# Mutating an antibody Fv against a DUF3630 family protein

The site on this Bacteroidota DUF3630 family protein mixes acidic, basic and hydrophobic side chains across strands and loops. A binder faces the problem of covering oily surface without stranding polar groups away from water.

Target sequence: MEISFQQIILPNNCIVNKNVFSTYDPEIEYSEEKSLAYLQEDLLQLEFKNLNLVIDLGWYGESRGNLGAFKIYVIKDFDWENPIKIETSKSQKEITLKLEQILSEIPN

Starting Fv: VH: EVQLVQSGAEVKKPGSSVKVSCKASGYTFTYYHMHWVRQAPGQGLEWIGEIDPALVLTNYNQKFKDRATLTVDKSTSTAYMELSSLRSEDTAVYYCARYIEGAYRGYALDIWGQGTLVTVSS VL: DIQMTQSPSSVSASVGDRVTITCKASQGIGNNLAWYQQKPGKSPKLLIYAANTLASGVPSRFSDSGSGTDFTLTISSLQPEDFATYFCQQNYSSPFTFGGGTKVEIK

Structure prediction before any mutation:
Amino acid sequence: MEISFQQIILPNNCIVNKNVFSTYDPEIEYSEEKSLAYLQEDLLQLEFKNLNLVIDLGWYGESRGNLGAFKIYVIKDFDWENPIKIETSKSQKEITLKLEQILSEIPN
Amino acid sequence: EVQLVQSGAEVKKPGSSVKVSCKASGYTFTYYHMHWVRQAPGQGLEWIGEIDPALVLTNYNQKFKDRATLTVDKSTSTAYMELSSLRSEDTAVYYCARYIEGAYRGYALDIWGQGTLVTVSS
Amino acid sequence: DIQMTQSPSSVSASVGDRVTITCKASQGIGNNLAWYQQKPGKSPKLLIYAANTLASGVPSRFSDSGSGTDFTLTISSLQPEDFATYFCQQNYSSPFTFGGGTKVEIK
């Protein structure tokens, strides 16, 4: 299967701090080589300065056997210790839908 | 306030099973893995395993994998640890603890339950 | 399994002393180390986690140094509330093992 950057429609009021989020889905086709190439804790980070809001997407838990997963952290007022929302999925498609849902809820 | 409140002390006979509960409050239960750790009297800490309540996936210390079962009830924000075929060396305080992870938060057990003493004696 | 070796197993110290506790991993763990404090009859309490980050509410007299295999917890000026047992834990690879503990006692 061809792997590319994941297409996401972004709100006008965000800054893209990082985006290397790909279409690679380890739940469909796991390989160590592709996992090392496309999965890391820092995949996508969006900032909404008018809201002091950060949306951070990564892959977490490589050393935890089968407990690795995509996670989206929603951070208000730079309080990384107390995220206001965390979404988790092993599925690239599902985490993309969760990201799109979160983005749809951000006020203009 | 974030809290983990565990079930009360238990006295068990060898060969039986025990199920310890850990009720979470003050945070979203499915956001964090729950770990289980035990401490025999006067001894160090021993990691039993972990559960991801979002995916309902477990990871066990190999030492316990045939006897320990970790479960959750999302509707009550409660984690459970069951240990079967109890022996006298299973006498310990059993803790649940919330696991934090991520690039900006590190990896640690940040909130611990009060502990549940399980005594295995004939 | 990654073995975590703490030393010393105990130390007698006075208020105001500098106390150091070492933790050695049997293989490299990067900075995936946490320190916990446990007082008698109480649950462990998180002190320090990855990248020498102090947990919320932990005094600045606690610090960690090291990476890879050799780590040191330092209490720069021991206070009465610091008499406790201290444990390290590696969070690099399952099972997430603890050190054997170091008891800090009143001299």

Every structure and binding outcome here is computed rather than measured. H: and L: mark the binder's heavy and light chains, target residues have no prefix, and numbering is sequential along each chain. Each round mutates the incumbent, the best design so far.

## Round 1: L to D at position H:57, Y to D at position H:99

Problem: Do these CDR-H2 and CDR-H3 mutations improve binding?

Solution: No, predicted binding worsens. Two hydrophobic side chains become acids, but neither this variant nor the starting design docks reliably, so contacts offer no explanation.

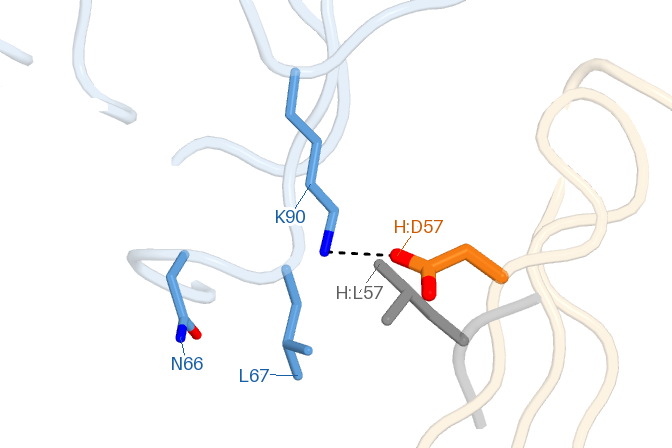
L to D at position H:57 near N66, L67 and K90, with the old side chain gray, the new orange and target residues blue. Throughout, dashed lines are the polar contacts of just the one model drawn; the text goes by what most predictions agree on, which may be fewer bonds.

## Round 2: R to G at position H:105

Problem: Which way does this CDR-H3 mutation move binding?

Solution: Downward, in the prediction. Glycine removes a positive charge and loosens the backbone; without a dependable pose, either could be responsible.

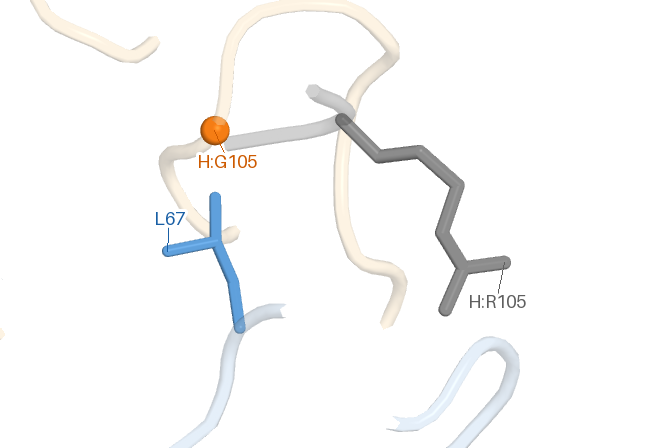
R to G at position H:105 near L67, with the old binder overlaid on the new pose.

## Round 3: Y to I at position H:31

Problem: Does this CDR-H1 mutation make a weaker binder?

Solution: Yes, weaker binding is expected. A branched aliphatic group replaces the aromatic ring, and docking remains uncertain.

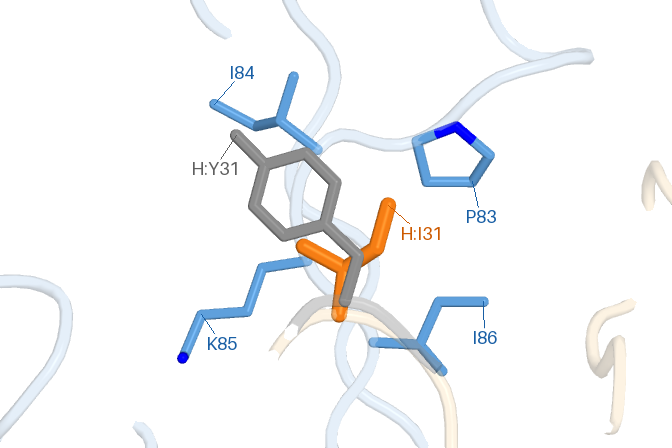
Y to I at position H:31 near P83 through I86, with the old binder overlaid on the new pose.

## Round 4: Y to R at position H:31, Y to W at position H:104

Problem: Is this CDR-H1 and CDR-H3 variant better, worse or equivalent?

Solution: Worse, as modelled. Added charge and a larger ring arrive together, with no trustworthy contacts to distinguish their effects.

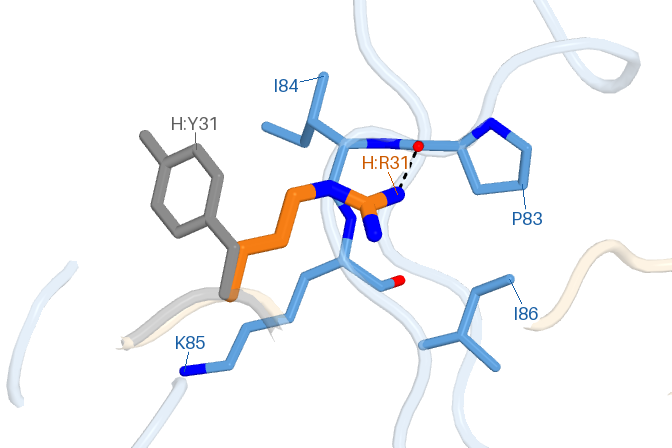
Y to R at position H:31 near P83 through I86, with the old binder overlaid on the new pose.

## Round 5: Y to N at position H:99

Problem: What's the verdict on this CDR-H3 amide?

Solution: Unfavourable, with weaker predicted binding. Placement stays unresolved, though rounds 1 and 5 suggest that small polar residues suit H:99 poorly.

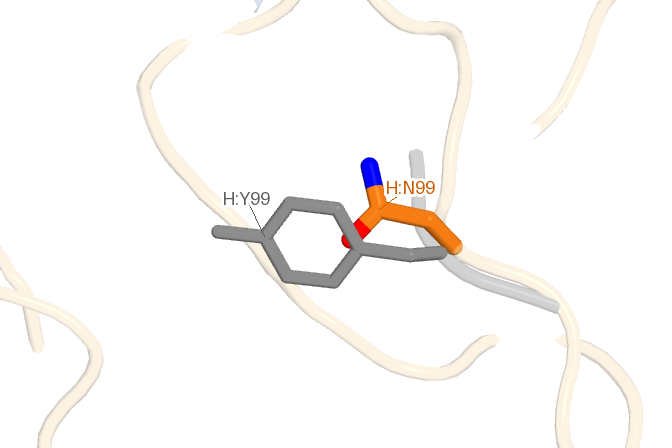
Y to N at position H:99, with the old binder overlaid on the new pose and no target residue nearby.

## Round 6: Y to D at position H:31, Y to G at position H:104

Problem: Does replacing both loop tyrosines improve binding?

Solution: No, computed binding declines. Lost aromatic surface may matter, but there is no reliable pose to check.

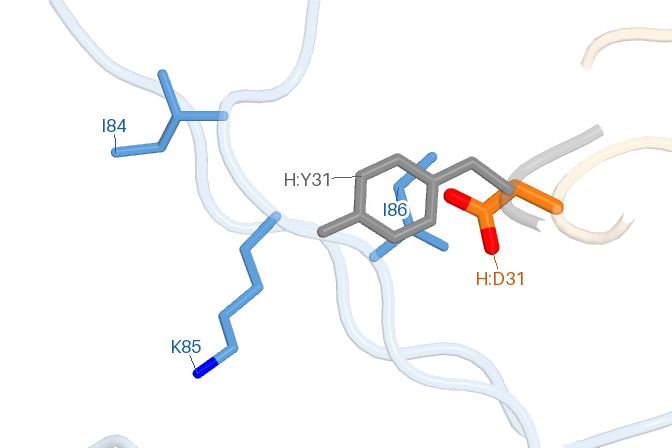
Y to D at position H:31 near I84, K85 and I86.

## Round 7: Y to F at position H:99

Problem: Which way does binding move without this hydroxyl?

Solution: Upward: predicted binding improves, and this becomes the incumbent. A credible pose emerges, with H:F99 against R64, plausibly because aromatic rings pair well with arginine's flat, charged end.

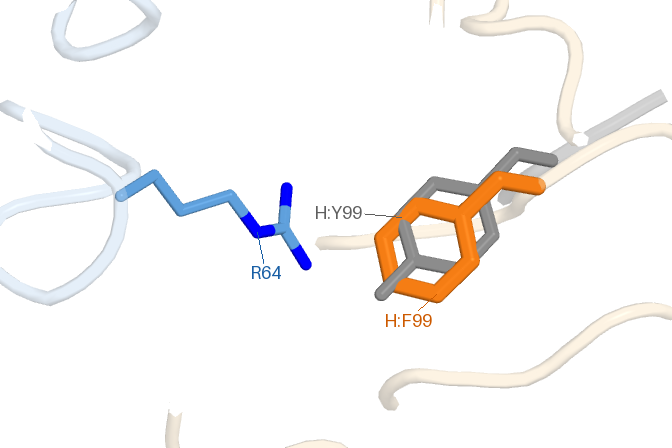
Y to F at position H:99 beside R64.

## Round 8: N to L at position L:91

Problem: Does this CDR-L3 mutation weaken the binder?

Solution: Yes, it is predicted to. L:N91 has no stable target contact, yet leucine leaves the docking uncertain, so the amide may support the binder's own loops.

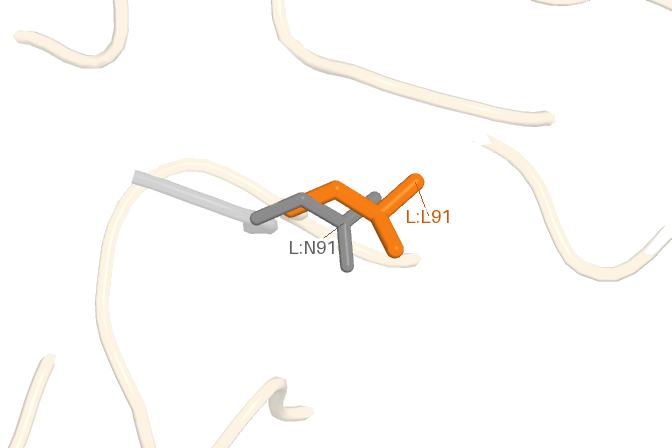
N to L at position L:91, with no target residue nearby.

## Round 9: L to G at position H:57, F to Y at position H:99

Problem: Is this combination better, worse or equivalent?

Solution: Far better in the prediction, making it the incumbent. H:L57 rests against K90, whereas glycine grazes N66 and L67; the restored H:Y99 only brushes R64. H:A54 gains packing with T88, H:L55 with S89, and H:T58 forms a backbone-to-backbone hydrogen bond with N66.

Only H:G57 now differs from the start, so it accounts for the gain over that design. Its small size or flexibility probably lets CDR-H2 settle closer.

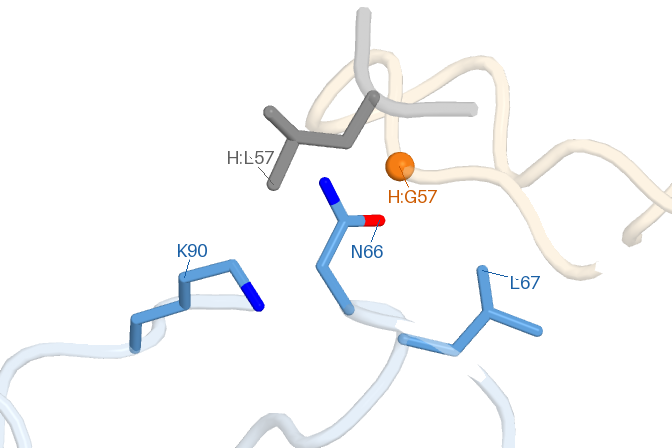
L to G at position H:57 near N66, L67 and K90.

## Round 10: Y to N at position H:32, N to E at position H:59

Problem: What's the verdict on this CDR-H1 and CDR-H2 pair?

Solution: Unfavourable, with far weaker modelled binding. H:N59 lies against R64, G65 and L67 and hydrogen-bonds to G65's backbone; glutamate keeps only L67. H:32 loses its faint contact with E81 and P83, and H:H33 its hydrogen bond to K71. Either mutation could contribute.

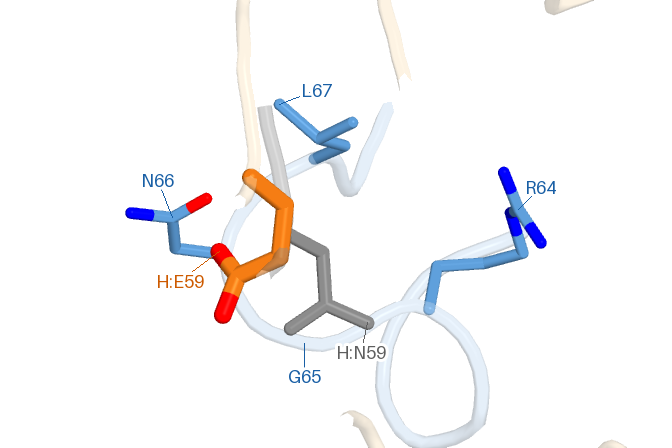
N to E at position H:59 near R64 through L67.

## Round 11: H to T at position H:33, Y to D at position H:99

Problem: Do these CDR-H1 and CDR-H3 mutations improve binding?

Solution: No, predicted binding is far worse. In the incumbent, H:H33 contacts L67 and bonds to K71 while H:Y99 skims R64. Without both rings, no reliable pose remains.

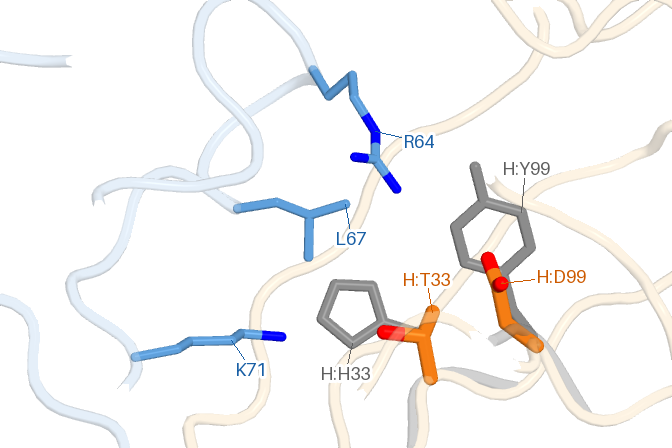
H to T at position H:33 and Y to D at position H:99, overlaid on the earlier pose near R64, L67 and K71.

## Round 12: N to V at position H:59, Y to H at position H:104

Problem: Which direction does binding take with this pair?

Solution: Steeply downward, as computed. Valine, whose side chain cannot hydrogen-bond, retains only L67. H:104 keeps W80 but trades packing with Q45 and D56 for a hydrogen bond to D42. The H:T58 backbone pairing with N66 also disappears.

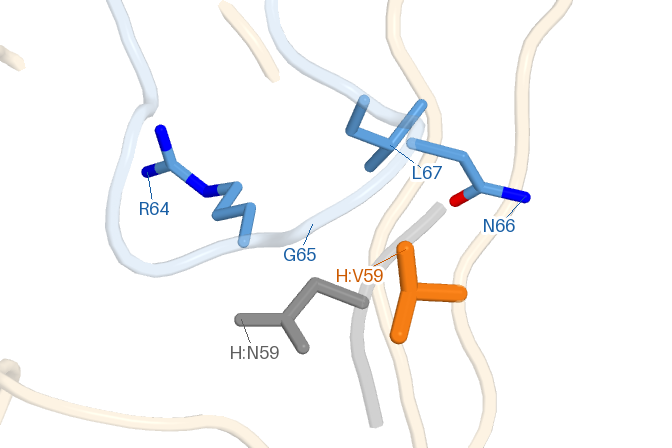
N to V at position H:59 near R64 through L67.

## Round 13: L to F at position H:55, T to W at position H:58

Problem: Do these CDR-H2 aromatics make a weaker binder?

Solution: Yes, by prediction. Phenylalanine keeps T88, S89 and K90 and adds A69; tryptophan preserves the backbone bonds to N66 and also leans against it. These extra contacts do not explain the decline.

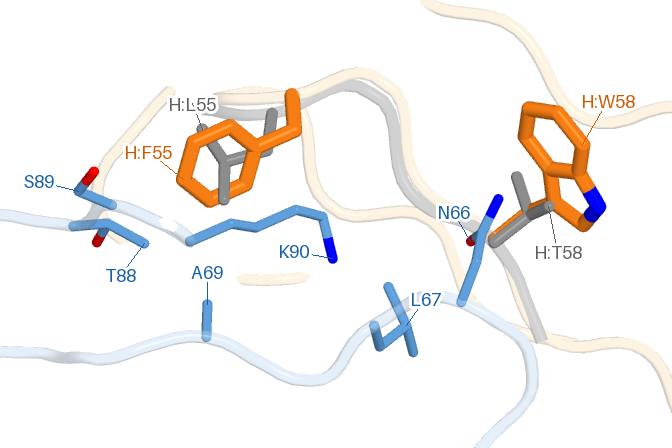
L to F at position H:55 and T to W at position H:58 near N66, A69 and T88 through K90.

## Round 14: N to H at position H:59

Problem: Is histidine here better, worse or equivalent?

Solution: Far worse, as modelled. The bond to G65 survives, but packing against R64, G65 and L67 goes, as does the H:T58 backbone pairing. This lone mutation suggests that asparagine's compact shape matters alongside its polarity.

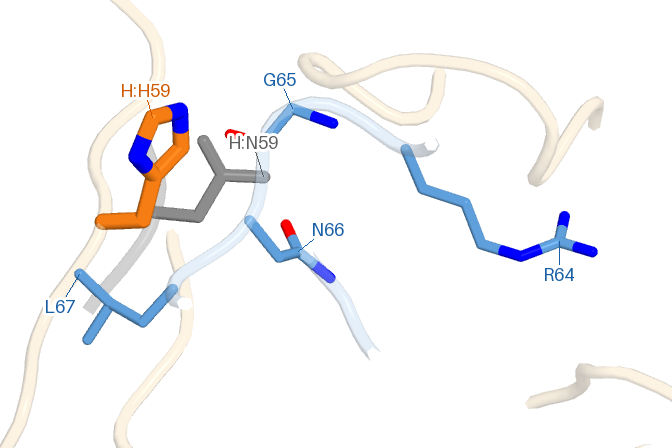
N to H at position H:59 near R64 through L67.

## Round 15: H to N at position H:33, Y to E at position H:104

Problem: What's the verdict on these polar replacements?

Solution: Strongly unfavourable for predicted binding. H:N33 only grazes R64, L67 and K71, losing histidine's hydrogen bond. H:E104 keeps W80 but leaves Q45 and D56, perhaps repelled by the latter's charge. A new backbone bond between L:S94 and S63 does not compensate.

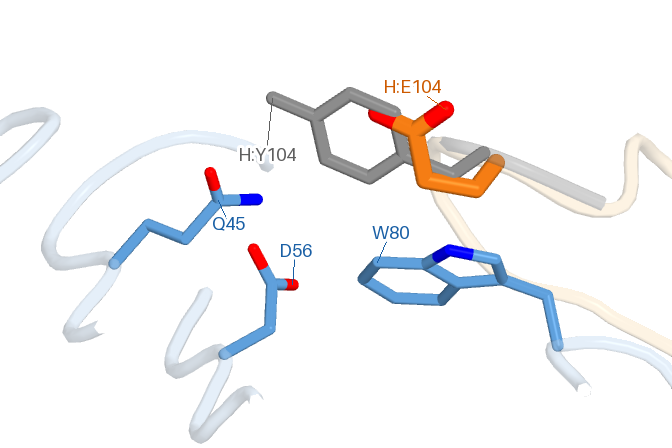
Y to E at position H:104 near Q45, D56 and W80.

## Round 16: Y to W at position H:32, Y to F at position H:104

Problem: Do these aromatic swaps improve binding?

Solution: No, computed binding worsens. H:32 goes from glancing contact to packing against Y73, P83 and I86, but H:R105 loses Y73 and P83, possibly displaced. H:F104 holds only W80, suggesting that tyrosine's hydroxyl helps reach Q45 and D56.

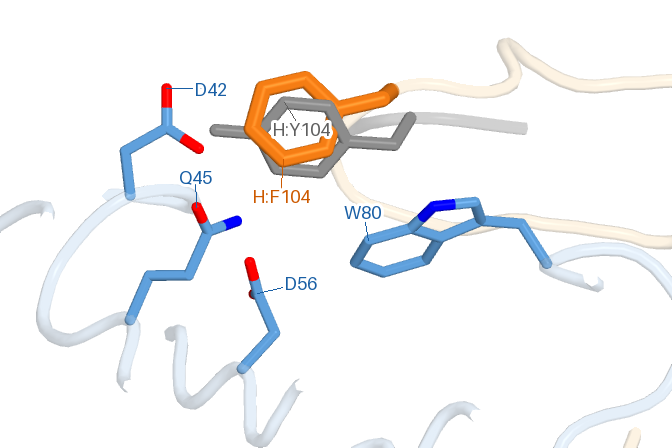
Y to F at position H:104 near D42, Q45, D56 and W80.

## Round 17: R to Y at position H:105

Problem: Which way does this CDR-H3 ring move binding?

Solution: Sharply downward, in the prediction. Arginine spans Y73, W80 and P83; tyrosine meets W80 and E81. Despite new hydrogen bonds elsewhere, H:E50 loses its salt bridge to R64, suggesting a disturbance across the interface.

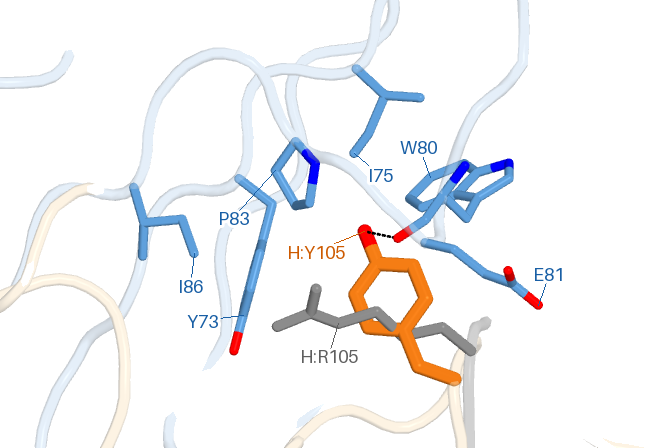
R to Y at position H:105 near Y73, W80, E81 and P83.

## Round 18: T to V at position H:58, E to I at position H:101

Problem: Do these CDR-H2 and CDR-H3 mutations weaken binding?

Solution: Yes, far weaker binding is expected. The pose shifts, and H:V58 loses threonine's backbone bonds to N66. H:I101 contacts Y60 and Y73 but lacks glutamate's salt bridges to R64 and K71 and its backbone bond to Y73. Lost charge pairing probably contributes, though neither mutation is tested alone.

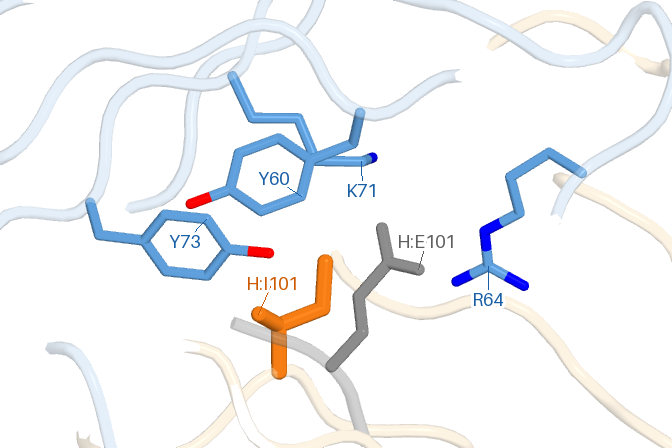
E to I at position H:101 near Y60, R64, K71 and Y73.

## The final design

The best design comes from round 9 and carries one net mutation, L to G at position H:57. Its predicted binding is far better than the start's, with moderate confidence in the interface.

Final Fv: VH: EVQLVQSGAEVKKPGSSVKVSCKASGYTFTYYHMHWVRQAPGQGLEWIGEIDPALVGTNYNQKFKDRATLTVDKSTSTAYMELSSLRSEDTAVYYCARYIEGAYRGYALDIWGQGTLVTVSS VL: DIQMTQSPSSVSASVGDRVTITCKASQGIGNNLAWYQQKPGKSPKLLIYAANTLASGVPSRFSDSGSGTDFTLTISSLQPEDFATYFCQQNYSSPFTFGGGTKVEIK

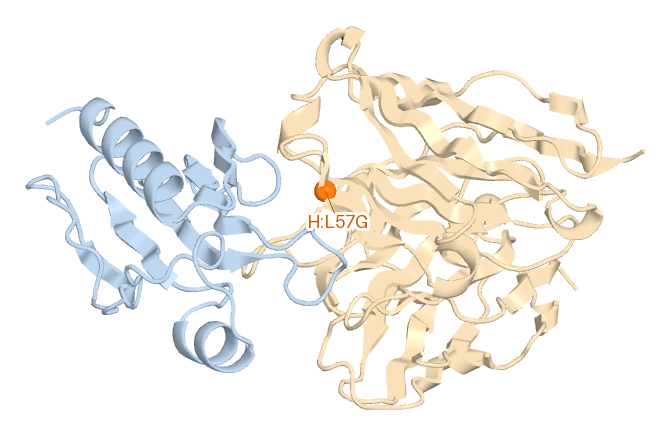
The final complex, target pale blue and binder pale orange, with orange spheres marking the change at H:57.

## What this target wants

The predictions favour a close-fitting CDR-H2: glycine at H:57, the H:58 backbone paired with N66, compact asparagine at H:59, and modest hydrophobic residues at H:54 and H:55 against T88 through K90.

They also favour acids at H:50 and H:101 facing the basic R64 and K71 patch, histidine at H:33, and H:Y104 and H:R105 around W80. H:Y31 covers K85 and I86, H:Y107 and L:Y49 hydrogen-bond to E41 and E81 respectively, and L:F96 meets R64.

They disfavour small polar residues at H:99, leucine at L:91, the tested replacements of H:N59 and H:R105, and, on evidence from paired mutations, added CDR-H2 bulk or a hydrophobic H:101.